The target is a winged helix-turn-helix domain-containing protein from Bacteroides.

Target sequence: MEIHLANLRYVYDSHEFYVDDRKIQVRPQSASLLLLFLKAPYYTVTKEEIISSLWRQGDSNAGDRVRRALSDLRAFFRENSVNLSIESSGYVHSLAVLKR

Starting antibody Fv, numbered sequentially along each chain: VH: EVKLEESGGGLVQPGGSMKLSCAASGFTFSDYPMNWVRQSPEKGLEWVAEIGNPANSYAIYYAESVKERFTILRDDSKSSVYLQMNSLRAEDTGIYYCSRLYFKITSSRYIFMDVWGAGTTVTVSS VL: DIQMTQSPTSLSASVGETVTITCRTSENAIFGLTWYQQKQGKSPQVLVYNNKNLADGVPSRFSGSGSGTQYSLKINSLQPEDFGTYYCQHMVFGPSTFGGGTKLEIK

The predicted pose of the binder on its target:
């Protein structure tokens, strides 16, 4: 079973990510966040869902951690030429397919 | 009045085909993803398929048990969703509902099937 | 696929009693759990969404709770109209899963 979005592909059985059919390594936190997005209906998640998924407990630093996790995932997309962006509006974050 | 009305059910032999229709009225159909859910005494409610609305690029999803045998389609100009069922098996017997997906995400997630039709019965028997 | 296990499968109770129906999930139900009520011969109707929020028109004697892998629907002071079958659901991208149902019968 696989998830395919833009030029990104995830294989459930092997837990592997591919960009343009090249296997890539994804840091654990970015992999977890990316999987959260990929599993979400219409690739849309809330800040609270990110917190509970990645760290199981919130604290005063949770907002900073969410910002860093999203920034790291955006950097991963740029560094690996993934045709995805993260669109944010208030507490809501969505994957969007970049044209080209 | 928001309404969903299924049709097209009936008796069919194993290996046969059938097409279900669901006509929607009373709302802007193109604003909503649509689903088929079936029900049998043995399994209760079982999700079958979903088709997204235009804003979600008509994304399509199937339950593993029906993948490659069933095809979900929508026609926004007719406010209708369809389920083409091929290679039918006895375990496909049940009541088939279409349902509208309410999906709104703000600081909280609102996702649920808020409108259901009355269902149409499919019986797969030799 | 997330597995949804409801208990009990059936339950007999009297008007005025309080009952609790449980839904356990094989993974965290991160995107929220929904409860539906289905009365005999009718299609399902949403009762509770996102674990604890009552749908419009649902009486306050219904309440949802839970997090992680364990969720409950509680019905205080049962009324005659509450008898029927209750289903939990979690929606993910890809497989959407219902629990097996809990039939609530009048005793």
């Amino acid at each position: 079973m696989e998830i395919h979005l833009a030029n990104l592909r995830y294989v459930y059985d092997s837990h592997e990510f591919y960009v343009d059919d090249r296997k890539i390594q994804v840091r654990p936190q970015s992999a977890s966040l990316l999987l959260l997005f990929l599993k979400a209906p219409y690739y849309t998640v809330t800040k609270e869902e990110i917190i509970s998924s990645l760290w199981r407990q919130g604290d005063s630093n949770a907002g900073d951690r969410v910002r860093r996790a999203l920034s790291d995932l955006r950097a991963f997309f740029r560094e690996n030429s993934v045709n995805l962006s993260i669109e944010s509006s208030g507490y809501v974050h969505s994957l969007a397919v970049l044209k080209r | 009045e928001v309404k969903l009305e299924e049709s097209g059910g009936g008796l069919v032999q194993p290996g046969g085909s059938m097409k279900l229709s669901c006509a929607a009225s009373g709302f802007t159909f193109s604003d909503y993803p649509m689903n088929w859910v079936r029900q049998s005494p043995e399994k209760g409610l079982e999700w079958v398929a979903e088709i997204g609305n235009p804003a979600n690029s008509y994304a399509i999803y199937y339950a593993e048990s029906v993948k490659e045998r069933f095809t979900i389609l929508r026609d926004d100009s007719k406010s209708s969703v369809y389920l083409q069922m091929n290679s039918l098996r006895a375990e496909d017997t049940g009541i088939y509902y279409c349902s509208r997906l309410y999906f709104k995400i703000t600081s909280s997630r609102y996702i649920f099937m808020d409108v259901w039709g009355a269902g149409t019965t499919v019986t797969v028997s030799s | 696929d997330i597995q949804m296990t409801q208990s009990p499968t059936s339950l007999s109770a009297s008007v005025g009693e309080t009952v609790t129906i449980t839904c356990r999930t094989s993974e965290n139900a991160i995107f929220g759990l929904t409860w539906y009520q289905q009365k005999q011969g009718k299609s399902p109707q949403v009762l509770v969404y996102n674990n604890k929020n009552l749908a419009d028109g649902v009486p306050s004697r219904f309440s949802g709770s839970g997090s992680g892998t364990q969720y409950s629907l509680k019905i205080n002071s049962l009324q005659p109209e509450d008898f029927g079958t209750y289903y939990c659901q979690h929606m993910v991208f890809g497989p959407s899963t219902f629990g097996g149902g809990t039939k609530l019968e009048i005793k």

Nothing here is measured; every structure and outcome is a computed prediction.

Q: Suppose we introduce VH S107E. What happens to binding?

A: Predicted binding decreases, so the starting design remains the parent sequence. VH Ser107 in CDR-H3 rests against target Tyr91, and glutamate does the same. The added negative charge may be unwelcome, but the contacts do not explain the loss.

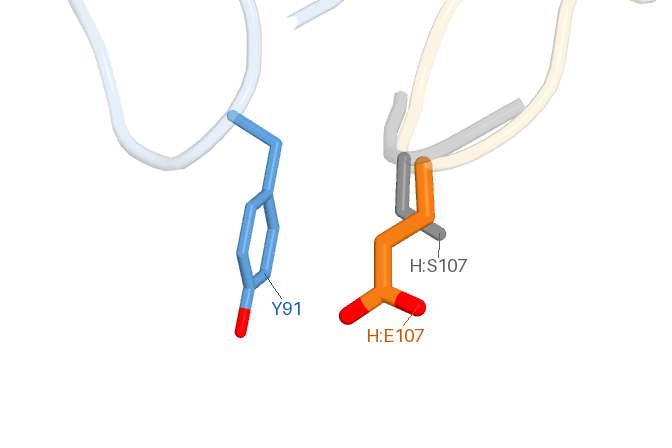
VH S107E beside target Tyr91, with the old side chain gray, the new one orange and the target blue. These views use one predicted model apiece and draw its polar contacts as dashes; the discussion ignores those that don't recur across predictions.

Q: Would trading the parent sequence for the mutant with VL N28W and VL F31P improve our hit?

A: No, a large setback is predicted, and both CDR-L1 swaps are dropped. VL Asn28 has no steady partner, but VL Phe31 lies against target Leu36, Lys39, Ala40, Pro41 and Glu49. The mutant cannot be placed reliably on the target. Losing the aromatic ring is a plausible cause, though the two effects cannot be separated.

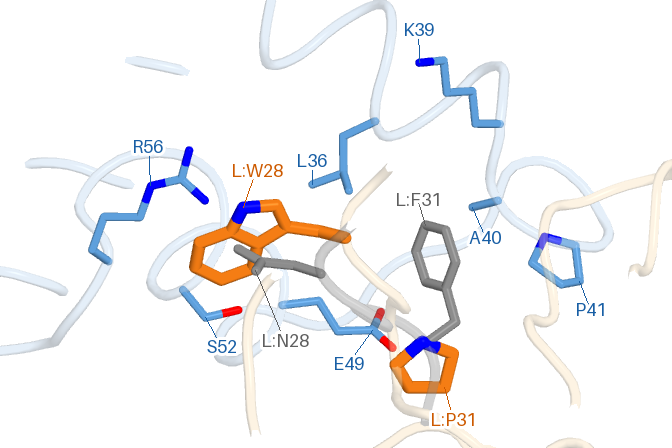
VL N28W and F31P with target Leu36, Lys39, Pro41, Glu49, Ser52 and Arg56.

Q: Do VH N56M and VL M91Y together weaken the interaction?

A: No, the modelled interaction is essentially unaffected, and the parent sequence stays. In CDR-H2, VH Met56 leans on target Tyr42 as asparagine did. In CDR-L3, VL Tyr91 sits against target Pro41, which methionine only grazed, yet the pair brings no net gain.

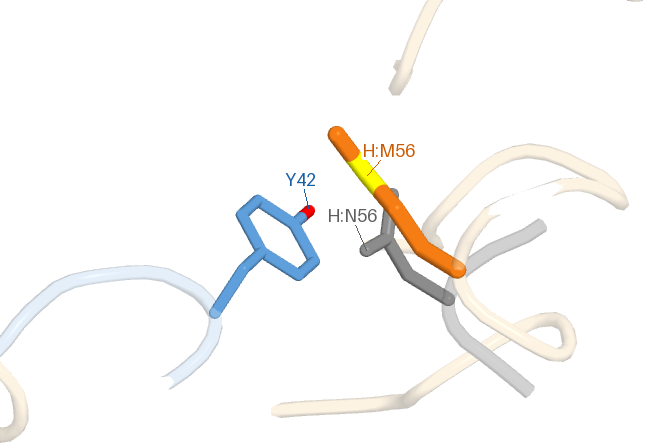
VH N56M beside target Tyr42.

Q: Give me a call on VH S107K with VL G94Q: keep, cut, or indifferent?

A: Keep; predicted binding improves, and this mutant becomes the parent sequence. VH Lys107 retains the contact with target Tyr91. In CDR-L3, VL Gln94 just reaches target Glu2 and Tyr12, where glycine had no lasting contact.

Elsewhere, VH Glu50 and Ala59 settle against target Tyr42 and VL Ile30 meets target Ser53, while VH Phe103 leaves target Pro41. The benefit could come from either swap or both.

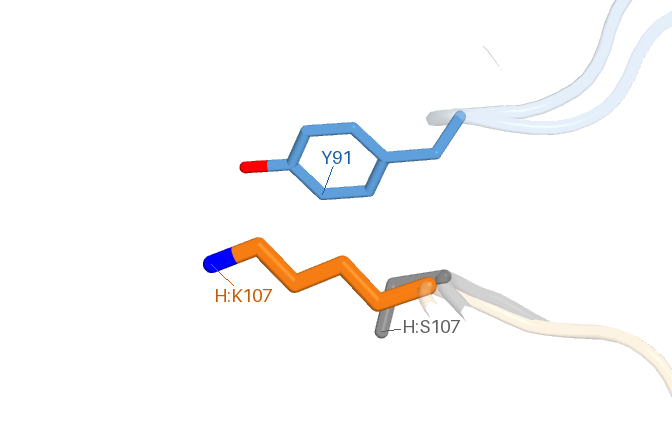
VH S107K beside target Tyr91.

Q: Does combining VH K107R with VL F31M sacrifice binding strength?

A: Yes, computed strength falls, and neither swap is kept. VH Arg107 adds a hydrogen bond to target Tyr91, and VH Ser108 gains one to target Glu48. However, VL Met31 merely brushes that glutamate, abandoning the broad patch that phenylalanine covered, and packing around target Tyr42 thins. Those losses may outweigh the new bonds, although neither swap is tested alone.

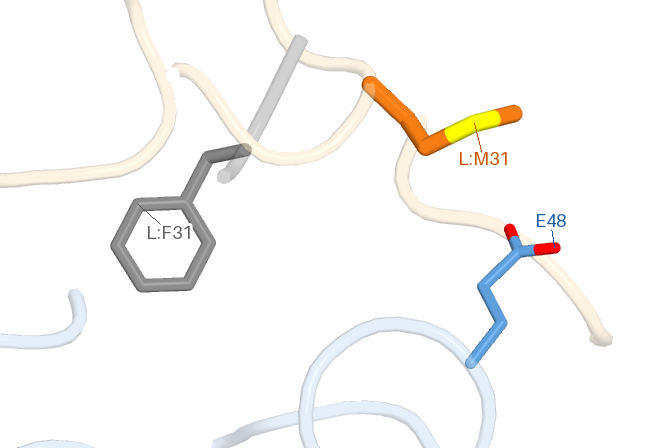
VL F31M near target Glu48, with the old binder laid onto the new pose.

Q: Does VH T106E render the antibody less effective at binding?

A: No, it is predicted to be about equally effective, and the parent sequence is unchanged. Threonine and glutamate at this CDR-H3 position both only skim target Thr46, Tyr91 and Val92. So loose a contact probably leaves room for a charge to stay in water.

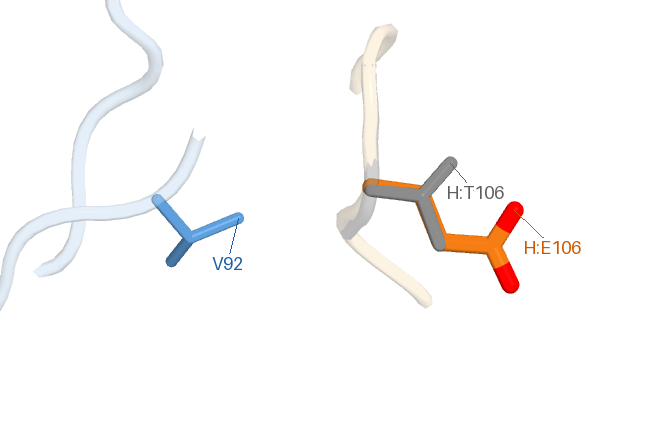
VH T106E near target Val92.

Q: Say we introduce VH K107Y. What happens to binding?

A: Binding is expected to decrease, so VH Lys107 stays. Tyrosine lies against target Tyr91 just as lysine does, and the contacts offer no clear reason for the drop. Putting one aromatic ring beside another does not guarantee a gain.

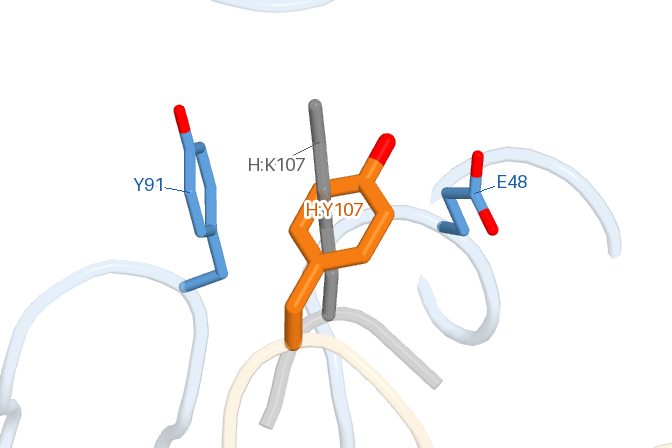
VH K107Y with target Glu48 and Tyr91.

Q: Would replacing the parent sequence with the VL F31R mutant improve our hit?

A: No, it is a large predicted setback and is discarded. VL Phe31 covers target Leu36, Lys39, Ala40, Pro41, Val45 and Glu49, whereas the arginine mutant yields no trustworthy bound arrangement. This largely nonpolar patch probably suits a hydrophobic ring better than a charged group, even with a target glutamate nearby.

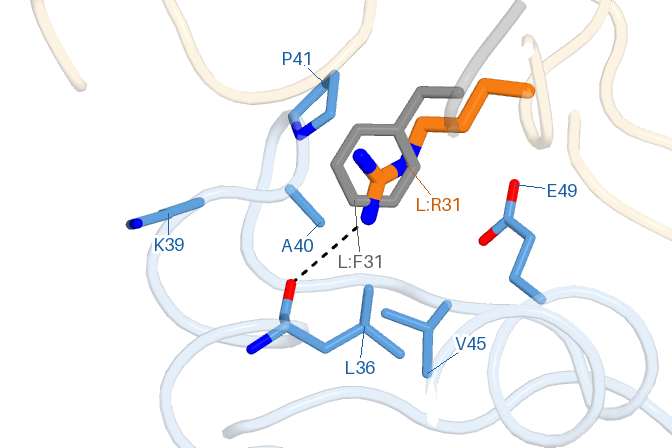
VL F31R with target Leu36, Lys39, Ala40, Pro41, Val45 and Glu49.

Q: Does VL E27H weaken the interaction?

A: Yes, the modelled interaction weakens, and the swap is dropped. VL Glu27 in CDR-L1 forms a salt bridge with target Lys39, while the mostly neutral histidine finds no stable partner. Losing the charge pair is the likely cause, though VH Ala59 and Ile105 also shed contacts as VH Phe103 regains one.

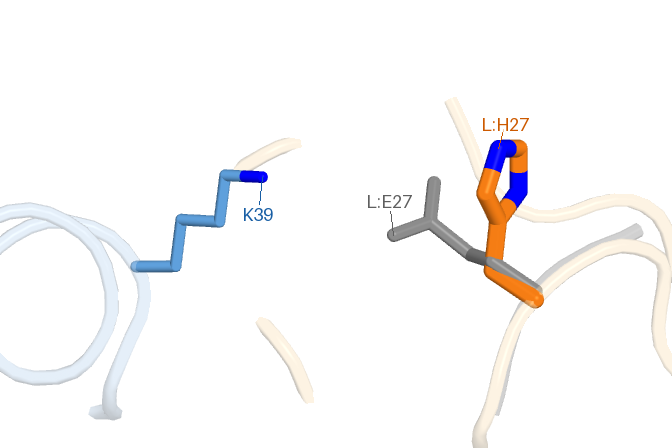
VL E27H beside target Lys39.

Q: What is the call on VL F31D: keep, cut, or indifferent?

A: Cut; predicted binding worsens sharply. Aspartate is short and costly to remove from water, which may be why it holds none of the patch that phenylalanine covered. Packing on target Tyr42 also suffers. New hydrogen bonds, from VH Ser108 to target Glu48 and from VL Asn28 to the backbone of target Ser52, do not compensate.

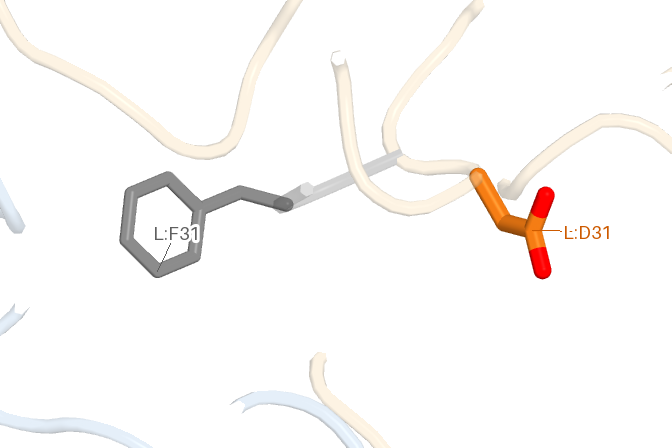
VL F31D, with the old binder laid onto the new pose and no target residue close enough to draw.

Q: Does pairing VH K107Q with VL V92W sacrifice binding strength?

A: No, computed strength is preserved, but without a gain the parent sequence stands. VH Gln107 still meets target Tyr91. In CDR-L3, VL Trp92 presses against target Lys39, where valine only grazed target Lys39 and Pro41. Both swaps may be neutral, or their effects may cancel.

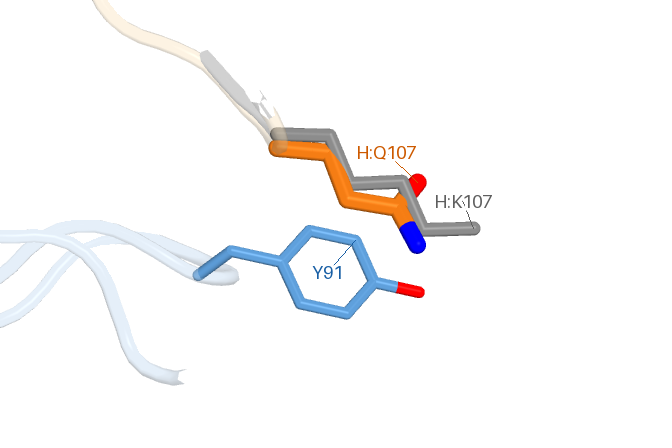
VH K107Q beside target Tyr91.

Q: Does VL F31G make the antibody less effective at binding?

A: Yes, it is predicted to be less effective, so VL Phe31 stays. Glycine has no side chain to stand in for the ring and makes no steady contact. VL Phe93 picks up target Leu36 and VH Ser108 bonds to target Glu48, apparently too little to repay the uncovered surface.

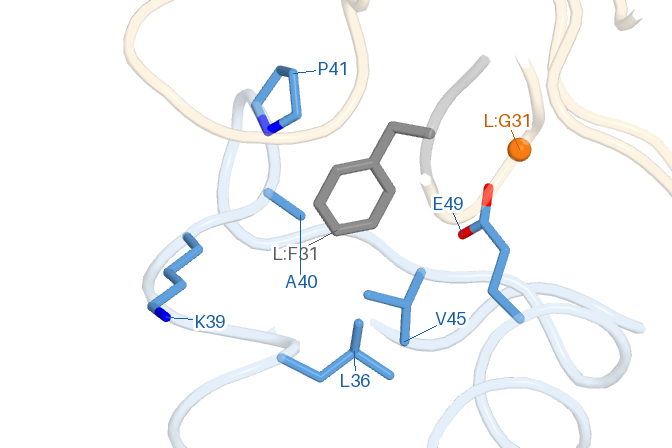
VL F31G with target Leu36, Lys39, Ala40, Pro41, Val45 and Glu49.

Q: If we introduce VH F103Y, what happens to binding?

A: Predicted binding increases, and the swap joins the parent sequence. Both rings at this CDR-H3 position rest on target Tyr42. The added hydroxyl may suit a partly exposed spot, but no new hydrogen bond to the target appears, so the gain remains unexplained.

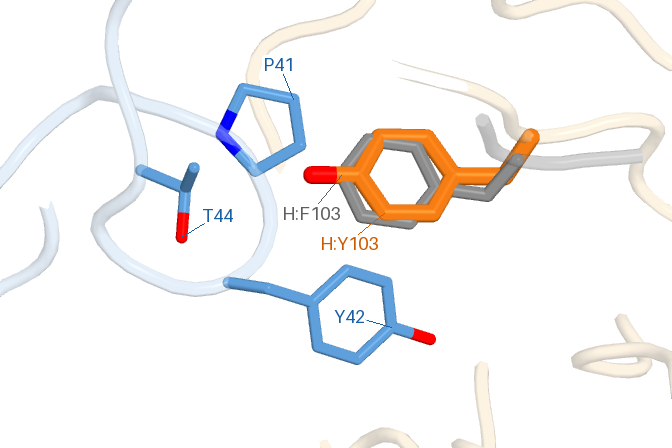
VH F103Y with target Pro41, Tyr42 and Thr44.

Q: Would moving to the VL E27R mutant improve our hit?

A: No, the prediction is a setback, and VL Glu27 is retained. Arginine replaces the salt bridge to target Lys39 with two positive charges close together. Taken with the histidine result, this suggests that the negative charge is what matters here.

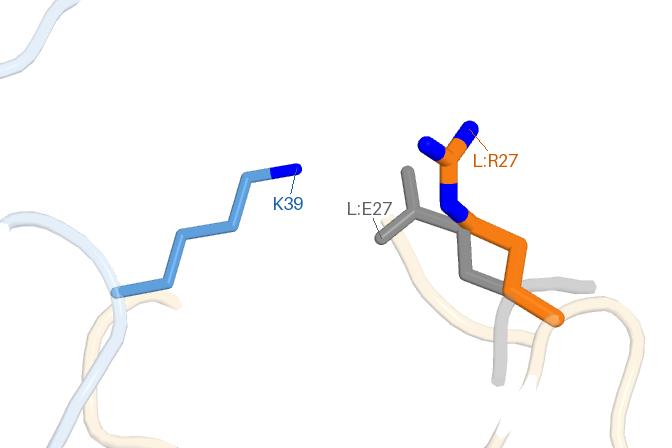
VL E27R beside target Lys39.

Q: Does VL P95I weaken the interaction?

A: No, the modelled interaction tightens, making this the new parent sequence. VL Ile95 in CDR-L3 touches target Met1 less than proline did. However, VL Phe93 now reaches that methionine, and VL Glu27 gains packing and a hydrogen bond with target Tyr12, while VL Ile30 lets go of target Glu49 and Ser53. Removing proline's backbone constraint may allow the neighbouring residues to settle better.

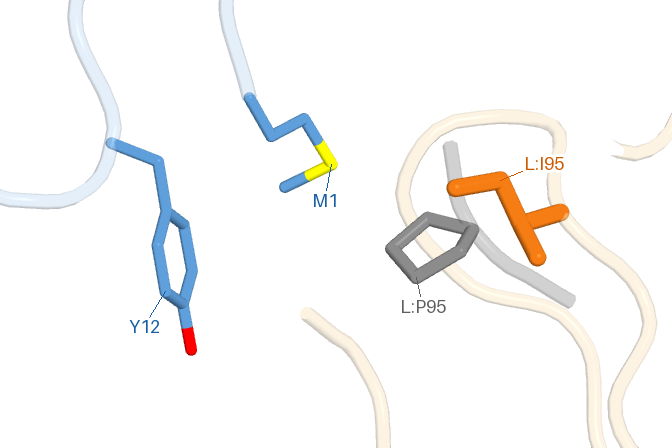
VL P95I with target Met1 and Tyr12.

Q: Give me a call on VL F93V: keep, cut, or indifferent?

A: Cut; predicted binding is far worse. VL Phe93 in CDR-L3 nestles among target Met1, Ile3, Tyr10, Tyr12, Leu35, Leu38 and Lys39. Valine keeps only the packing and backbone hydrogen bond with target Lys39, and seems too small to fill this hydrophobic pocket. VL Glu27 also loses its hydrogen bond to target Tyr12.

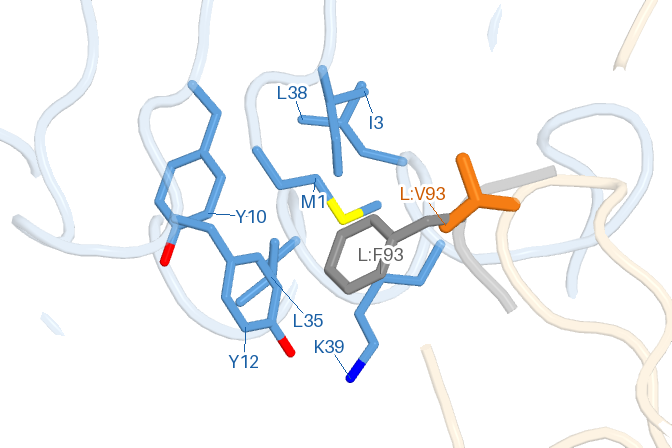
VL F93V with target Met1, Ile3, Tyr10, Tyr12, Leu35, Leu38 and Lys39.

The best design carries VH S107K, VH F103Y, VL G94Q and VL P95I. It is predicted to bind far better than the start, with a confidently modelled interface.

Final sequence: VH: EVKLEESGGGLVQPGGSMKLSCAASGFTFSDYPMNWVRQSPEKGLEWVAEIGNPANSYAIYYAESVKERFTILRDDSKSSVYLQMNSLRAEDTGIYYCSRLYYKITKSRYIFMDVWGAGTTVTVSS VL: DIQMTQSPTSLSASVGETVTITCRTSENAIFGLTWYQQKQGKSPQVLVYNNKNLADGVPSRFSGSGSGTQYSLKINSLQPEDFGTYYCQHMVFQISTFGGGTKLEIK

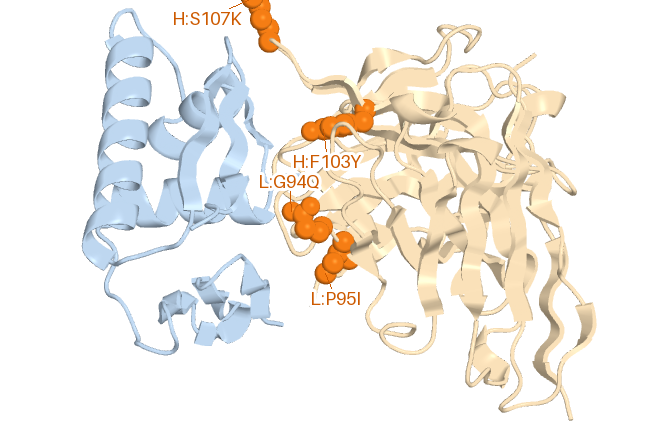
The whole final complex, with the target pale blue, the binder pale orange and side chains that differ from the start as orange spheres.

The predictions favor two aromatic anchors: VL Phe31 on the patch around target Leu36 and Pro41, and VL Phe93 in the pocket lined by target Ile3, Tyr10, Leu35 and Leu38. They also favor an acidic side chain at VL 27, facing target Lys39, and isoleucine over proline at VL 95. VL Gln94 ends up hydrogen bonding to the backbone of target Leu38, Ala40 and Tyr42, although its benefit is never separated from that of VH Lys107.

In VH, tyrosine is preferred to phenylalanine at 103, where it joins VH Pro33, Glu50, Asn56, Ala59 and Tyr61 around target Tyr42. Lysine is a sound choice at VH 107, and glutamine may be tolerated. VH Ile105, Arg109 and Ile111 supply further packing and a salt bridge to target Glu49, but are untested.

The swaps to avoid, by these predictions, are small or charged replacements for VL Phe31, shrinking VL Phe93, removing or reversing the charge of VL Glu27, and glutamate or tyrosine at VH 107.